The target here is a KilA-N domain-containing protein from Trichomonas vaginalis, possibly only one domain of it, and the binder is a nanobody. No lab measurement was made: each effect was called from the interface score of a structure prediction model, and the structures are computed too. Whether any of these designs binds in reality is unknown.

Target sequence: MEKKLQAKDKSLQKRIPRSVPKGKEKNYKYMIYTEEMENEEDRDMVMLHLVRRNNKSFYDLAKIYKSDRNWFYRENLPISMTPNEDVKQIVQDTLPQTHYDIKGCTILTFKEDLPLLKEKITEYFDNFKQAE
Starting nanobody: DVQLVESGGGLVQPGGSLRLSCAASGDTPFISVMGWYRQAPGKQRELVATITYSGSTKYADSVKGRFTISRDNAKNTVYLQMNSLRPEDTAVYYCNAQAYRVDDPRLDYWGQGTLVTVSS

Residues are counted sequentially along each chain, so the nanobody numbers are not from an antibody numbering scheme.

In the starting model, all three CDR loops touch the target. From CDR1, the binder's Phe30 lies on a largely hydrophobic patch of target residues Met45, His99, Tyr100, Leu108, Thr109 and Phe110, while Ser32 hydrogen-bonds to target Asp42. In CDR2, binder Tyr53 reaches target Asp44, Phe110 and Glu112, and Ser54 hydrogen-bonds to Asp44. CDR3 brings Tyr100 to target Met37, Asp42, Met45 and Leu108. It also carries charged residues that pair with the target: Arg101 with Asp101, Asp103 with Lys103, and Arg106 with Glu41 and Asp42. Between them, Val102 runs along the target strand at Asp101 to Lys103 and also meets Thr106.

## Trial 1: Tyr100Asp and Val102Ala

Both edits were in CDR3. Tyr100 rested on target Met37, Asp42, Met45 and Leu108 and hydrogen-bonded to Asp42. Val102 lay against Asp101, Ile102, Lys103 and Thr106, with a backbone hydrogen bond to Asp101. The double variant ranked far lower than the starting design, which therefore stayed the working design. The model gave no reliable placement for either new residue, so there are no new contacts to read. A likely factor is that Asp100 would put a negative charge near the target's own Asp42, but the trial cannot separate that from the trimming of Val102.

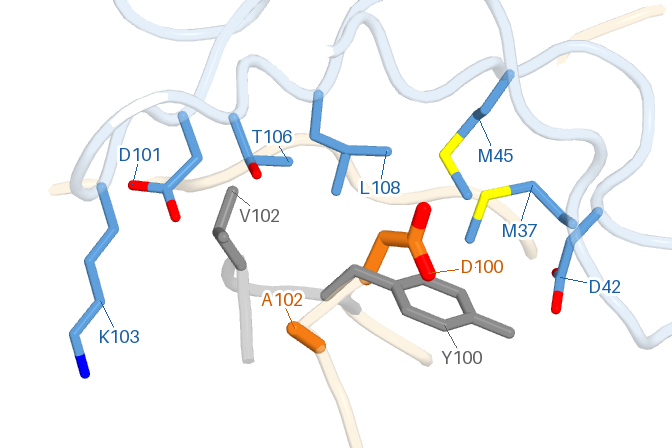
Tyr100Asp and Val102Ala laid onto the earlier design's pose, with the old side chains gray, the new ones orange and the target's residues, including Met37, Asp42, Asp101 and Thr106, blue. Each close-up shows one of several predicted models, with close polar atoms joined by dashes; the text goes by what most predictions agree on, which may be fewer bonds.

## Trial 2: Thr52Phe

Thr52 is a small CDR2 residue that sat against target Glu41. This edit replaced it with a large aromatic ring. By the model, the variant was far less likely to bind, and the working design was unchanged. Phe52 had no dependable position in the prediction. Its bulk was probably hard to fit where a threonine had been, and a ring offers nothing to pair with the charge of Glu41.

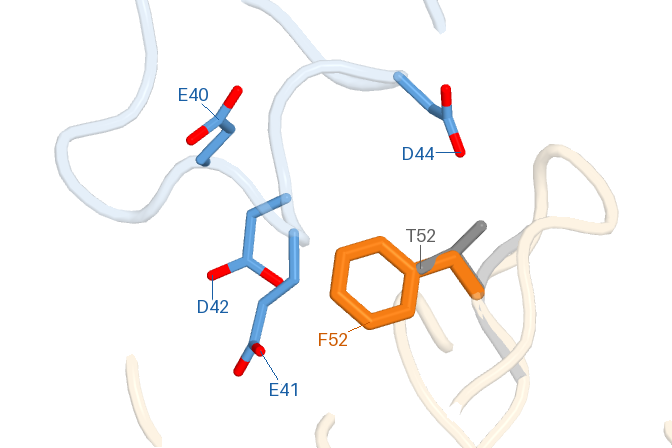
Thr52Phe laid onto the earlier design's pose, near target Glu41, Asp42 and Asp44.

## Trial 3: Thr28Leu

Thr28, at the start of CDR1, had only marginal contact with target Thr98. The edit exchanged its polar side chain for a larger, greasy one. Predicted binding became far stronger, and Thr28Leu was carried into the working design. Leu28 now lay firmly against Thr98, which probably reflects its greater size. Nearby, binder Asp27 gained a hydrogen bond to target Gln97 and Phe30 reached Asp101. Some contacts were lost as well: Ser32 no longer hydrogen-bonded to Asp42, and Val33 no longer touched Glu41.

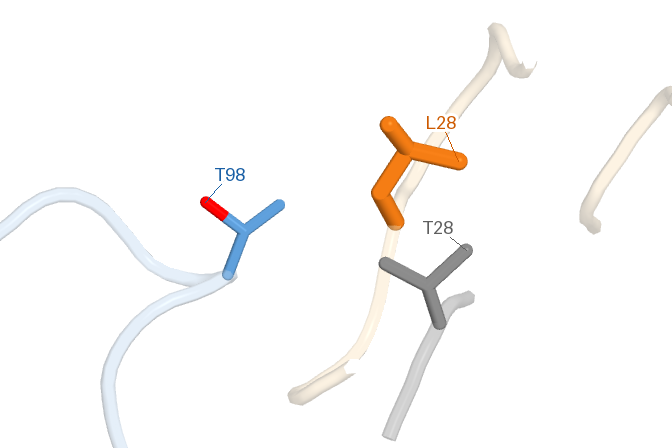
Thr28Leu beside target Thr98.

## Trial 4: Pro29Ile

Next to Leu28, Pro29 only grazed target Gln97 and Thr98. The edit put a flexible, branched aliphatic residue in place of the rigid proline. The variant ranked far lower, so Pro29 was kept. Ile29 still touched Thr98 only lightly. Elsewhere, the Asp27 bond to Gln97 disappeared, while Arg101 regained its salt bridge with target Asp101. That mixture does not account for so large a drop. Losing proline's rigidity may have disturbed the loop, but the contacts do not show it.

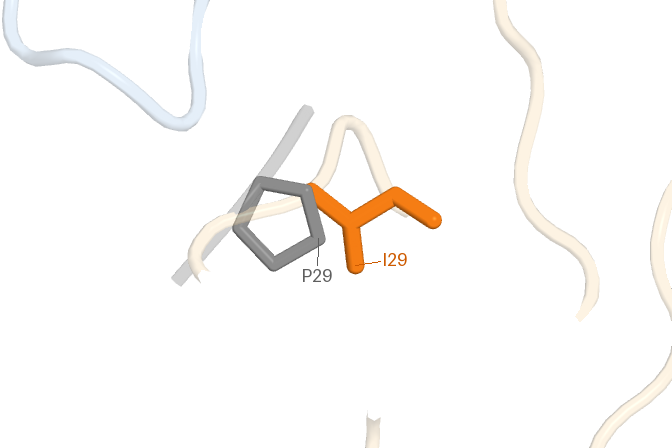
Pro29Ile, with no target residue close enough to be drawn.

## Trial 5: Pro29Leu and Tyr53Met

Pro29 was edited again, this time together with Tyr53 in CDR2. In the working design, Tyr53 lay on target His99 and Phe110, hydrogen-bonded to Glu112, and made a backbone hydrogen bond to Asp44. With both edits in place, predicted binding was far weaker, and neither was kept. The model could not settle the position of either new residue. Methionine lacks tyrosine's ring and hydroxyl, which may have mattered, but the share belonging to each edit is unknown.

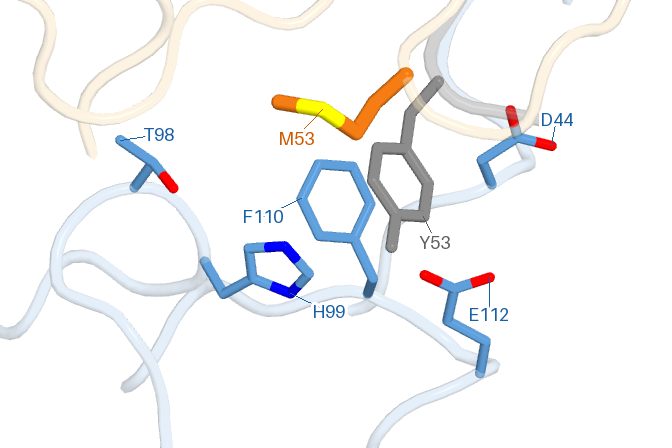
Tyr53Met near target Asp44, His99, Phe110 and Glu112.

## Trial 6: Ser54Leu and Tyr100His

Ser54 held target Asp44 through hydrogen bonds from both its backbone and its side chain. Tyr100 hydrogen-bonded to Asp42 and rested on Asp42 and Met45. The edits made one position greasy and gave the other a smaller, more polar ring. This pair was less likely to bind, by the model, and the working design stood. The contacts had moved a long way: Leu54 now met target Asp101, Ile102, Lys103, Thr106 and Leu108, and His100 touched Thr98. Leucine's side chain cannot hydrogen-bond to Asp44, which may have helped to release the original arrangement.

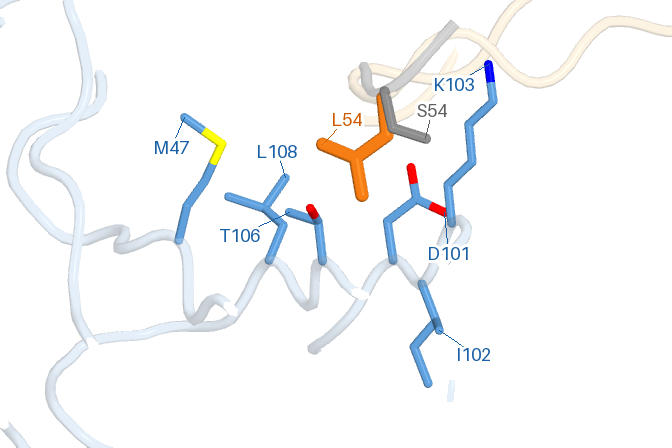
Ser54Leu with the old binder laid onto the new pose, near target Asp101, Lys103, Thr106 and Leu108.

## Trial 7: Phe30Ile and Val33Arg

Phe30 covered a broad patch of the target, from Met45 and Thr98 to Thr109 and Phe110. Val33 had no lasting contact in the working design. The edits made residue 30 smaller, though still greasy, and gave residue 33 a long, positively charged side chain. The pair ranked higher, and both edits joined the working design. Ile30 kept Met45, His99, Leu108, Thr109 and Phe110, while Arg33 formed a salt bridge with target Glu41. That pairing of opposite charges is a plausible source of the gain, though the two edits were not tested apart.

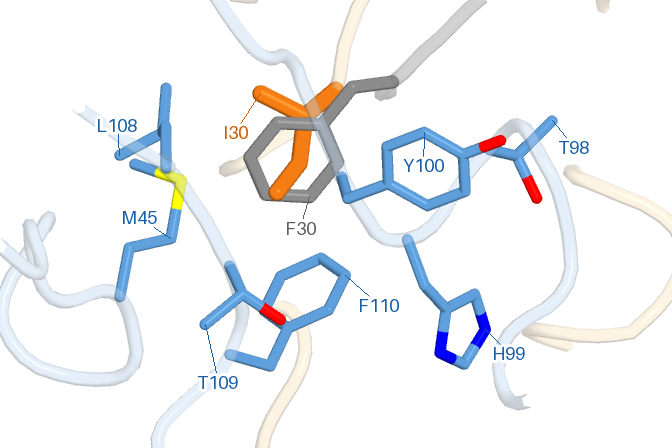
Phe30Ile near target Met45, His99, Leu108, Thr109 and Phe110.

## Trial 8: Tyr100Phe and Asp104Leu

Tyr100 touched target Met37, Asp42 and Met45, with a hydrogen bond to Asp42. Asp104 had no lasting contact with the target. One edit removed just the tyrosine's hydroxyl, and the other replaced a charge with a greasy side chain. Predicted binding was stronger, and the working design took on both edits. Phe100 kept all three neighbors and gave up only the hydrogen bond, while Leu104 still made no lasting contact. A ring without a hydroxyl probably suits the two methionines well, but the contacts do not reveal what Leu104 contributed.

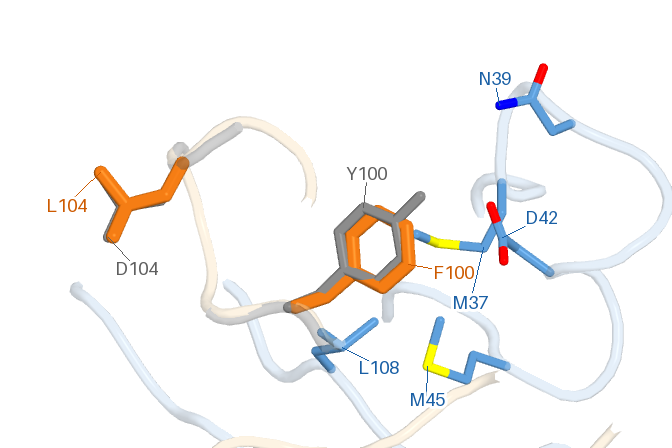
Tyr100Phe and Asp104Leu, with target Met37, Asp42, Met45 and Leu108 drawn.

## Trial 9: Arg33Leu and Tyr53Ile

Arg33 now formed salt bridges with target Glu41 and Asp42. Tyr53 touched Asp44, Phe110 and Glu112, with hydrogen bonds to Glu112 and, from its backbone, to Asp44. Both edits put in aliphatic residues. The variant ranked far lower and was dropped. Leu33 made no lasting contact, and Ile53 kept Phe110 and met His99 but lost Asp44 and Glu112. The hydrogen bonds from Thr52 and Ser54 to Asp44 went too. Neither new side chain can form a salt bridge or a hydrogen bond, which fits the loss without dividing the blame.

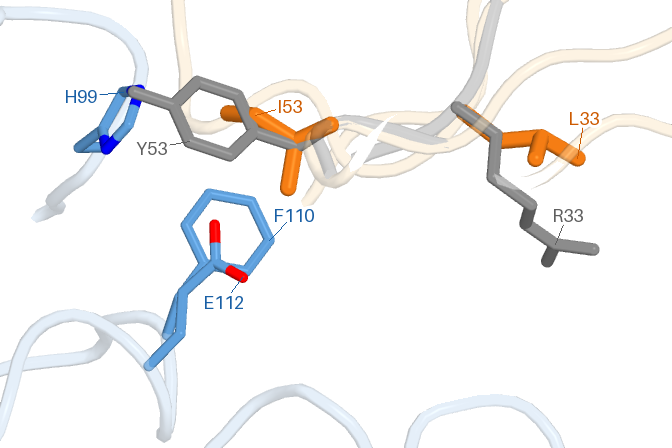
Arg33Leu and Tyr53Ile with the old binder laid onto the new pose, near target His99, Phe110 and Glu112.

## Trial 10: Leu28Asn and Tyr53Val

This trial edited Leu28, which lay on target Thr98, and Tyr53, with the same contacts as before. Asparagine is polar, and valine is much smaller than tyrosine. By the model, this variant was far less likely to bind, so the working design remained. Asn28 still touched Thr98. Val53 kept Asp44 and Phe110 but lost both hydrogen bonds and the contact with Glu112. The loss of tyrosine's ring and hydroxyl is a reasonable suspect, though Asn28 may share the cost.

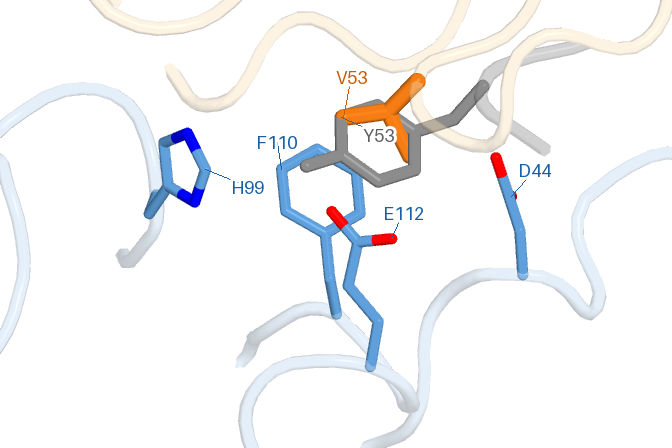
Tyr53Val near target Asp44, His99, Phe110 and Glu112.

## Trial 11: Tyr53Phe and Ser54Tyr

Here Tyr53 lost only its hydroxyl, while Ser54, hydrogen-bonded to target Asp44, became a large aromatic. The variant ranked about level with the working design and was not adopted. Phe53 now lay on Thr98, His99 and Phe110. Tyr54 hydrogen-bonded to His99 and Asp113 and also touched Phe110 and Glu112. The bonds to Asp44 were gone, but the new contacts may have made up for them, since two aromatic rings still covered this area.

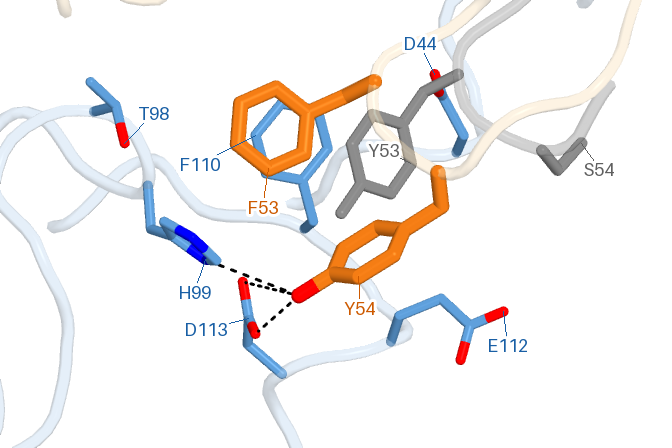
Tyr53Phe and Ser54Tyr near target Asp44, His99, Phe110, Glu112 and Asp113.

## Trial 12: Ser32Thr

Ser32 hydrogen-bonded to target Asp42 and rested on Met45. The edit kept the hydroxyl and added one methyl group. Predicted binding was weaker, and Ser32 stayed. Thr32 still lay on Met45 but no longer bonded to Asp42. The extra bulk may have cost that bond, yet the same bond was also missing after trial 3, which went well, so it is at best a partial explanation.

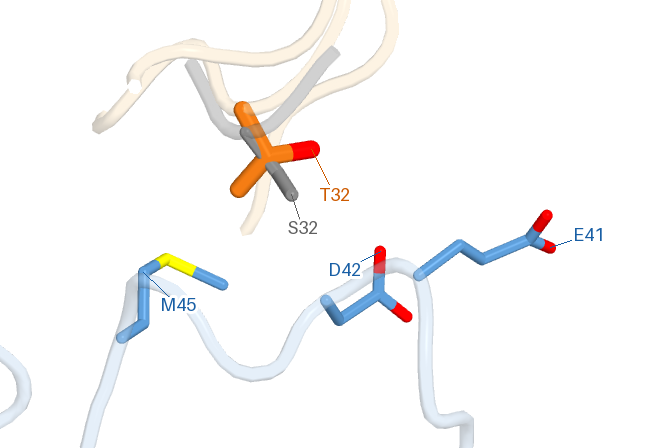
Ser32Thr near target Glu41, Asp42 and Met45.

## Trial 13: Arg33Phe and Asp103Gln

Arg33 still had its salt bridges with target Glu41 and Asp42, and Asp103 lay against Lys103. Both edits removed a charge. The result was nearly a tie with the working design, which was left as it was. Phe33 stayed against Glu41, Gln103 stayed against Lys103, and binder Arg106 picked up a salt bridge with Asp42. That replacement charge pair may have softened the loss of Arg33.

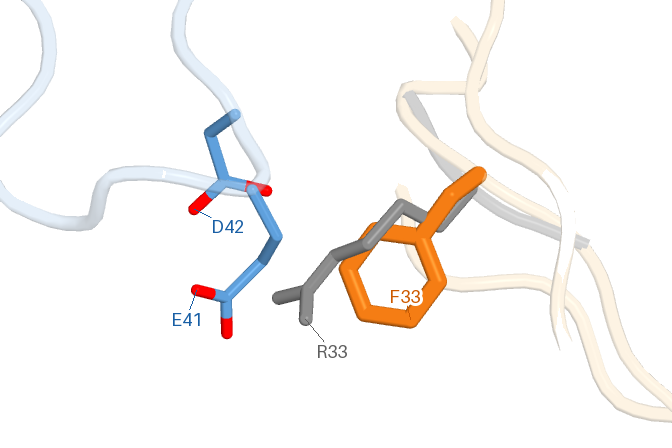
Arg33Phe near target Glu41 and Asp42.

## Trial 14: Ile30Val

Ile30 sat on target Met45, His99, Leu108, Thr109 and Phe110. The edit shortened it by one carbon. The model saw no real difference, and Ile30 was retained. Val30 held Met45, Leu108 and Phe110 and swapped His99 and Thr109 for Tyr100. The two side chains are alike in shape and greasiness, which probably explains the tie.

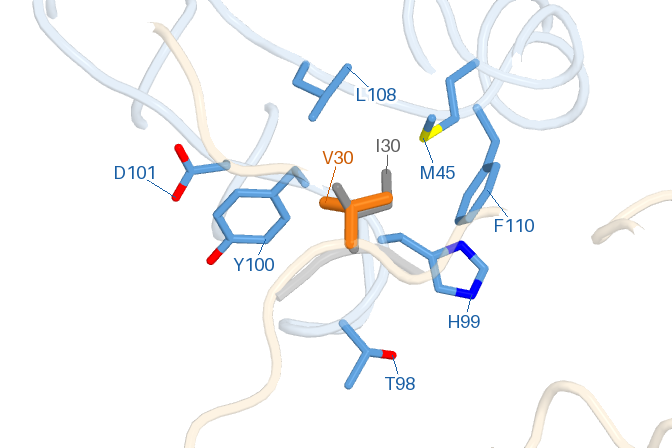
Ile30Val near target Met45, His99, Tyr100, Leu108 and Phe110.

## Trial 15: Phe100Met

Phe100 rested on target Met37, Asp42 and Met45. The edit kept a greasy side chain but removed the ring. The variant ranked lower, and Phe100 remained. Met100 kept Asp42 and Met45 but lost Met37. Hydrogen bonds from Ser32 to Asp42 and from Thr52 to Asp44 also vanished. The aromatic ring seems to be worth more here than greasiness alone.

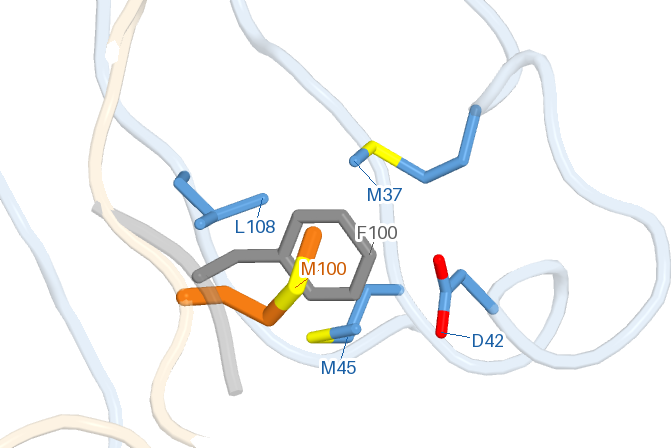
Phe100Met near target Met37, Asp42, Met45 and Leu108.

## Where it ended, and what this target wants

The best design overall was the one reached in trial 8, carrying Thr28Leu, Phe30Ile, Val33Arg, Tyr100Phe and Asp104Leu. It ranked far higher than the start.

Final nanobody: DVQLVESGGGLVQPGGSLRLSCAASGDLPIISRMGWYRQAPGKQRELVATITYSGSTKYADSVKGRFTISRDNAKNTVYLQMNSLRPEDTAVYYCNAQAFRVDLPRLDYWGQGTLVTVSS

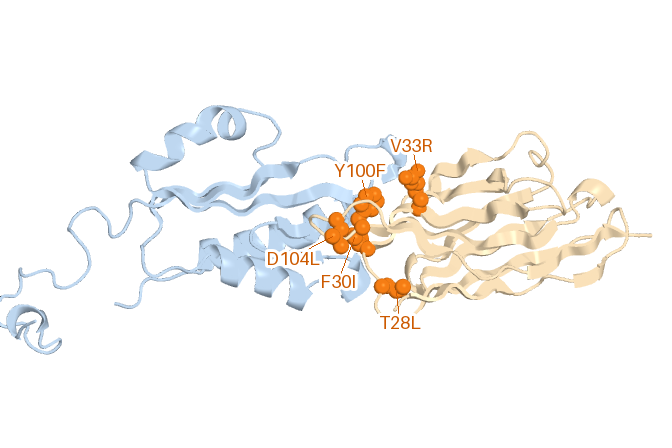
The whole final complex, with the target pale blue, the binder pale orange and the side chains that differ from the start as orange spheres.

The predictions favor a greasy side chain at binder position 28, against target Thr98, and a medium-sized aliphatic at 30, over Met45, Leu108 and Phe110, where isoleucine and valine were nearly equal. Position 100 wants an aromatic without added polarity or charge: phenylalanine did well beside Met37 and Met45, methionine alone did worse, and aspartate and histidine each appeared in losing pairs.

Position 53 appears to need an aromatic ring. Methionine, isoleucine and valine all sat in variants that ranked far lower, while phenylalanine held level alongside Ser54Tyr, though every one of those trials carried a second edit. Near the acidic residues Glu41 and Asp42, arginine at 33 is a sensible choice, but not a strict requirement, since phenylalanine tied in a paired trial.

Small residues are favored at 32 and 52, where Ser32Thr hurt and Thr52Phe hurt far more. Proline is best left at 29. Arg101, opposite target Asp101, was never edited, so its importance is untested. What to avoid is bulk at 52, negative charge near Asp42, and aliphatic replacements for Tyr53.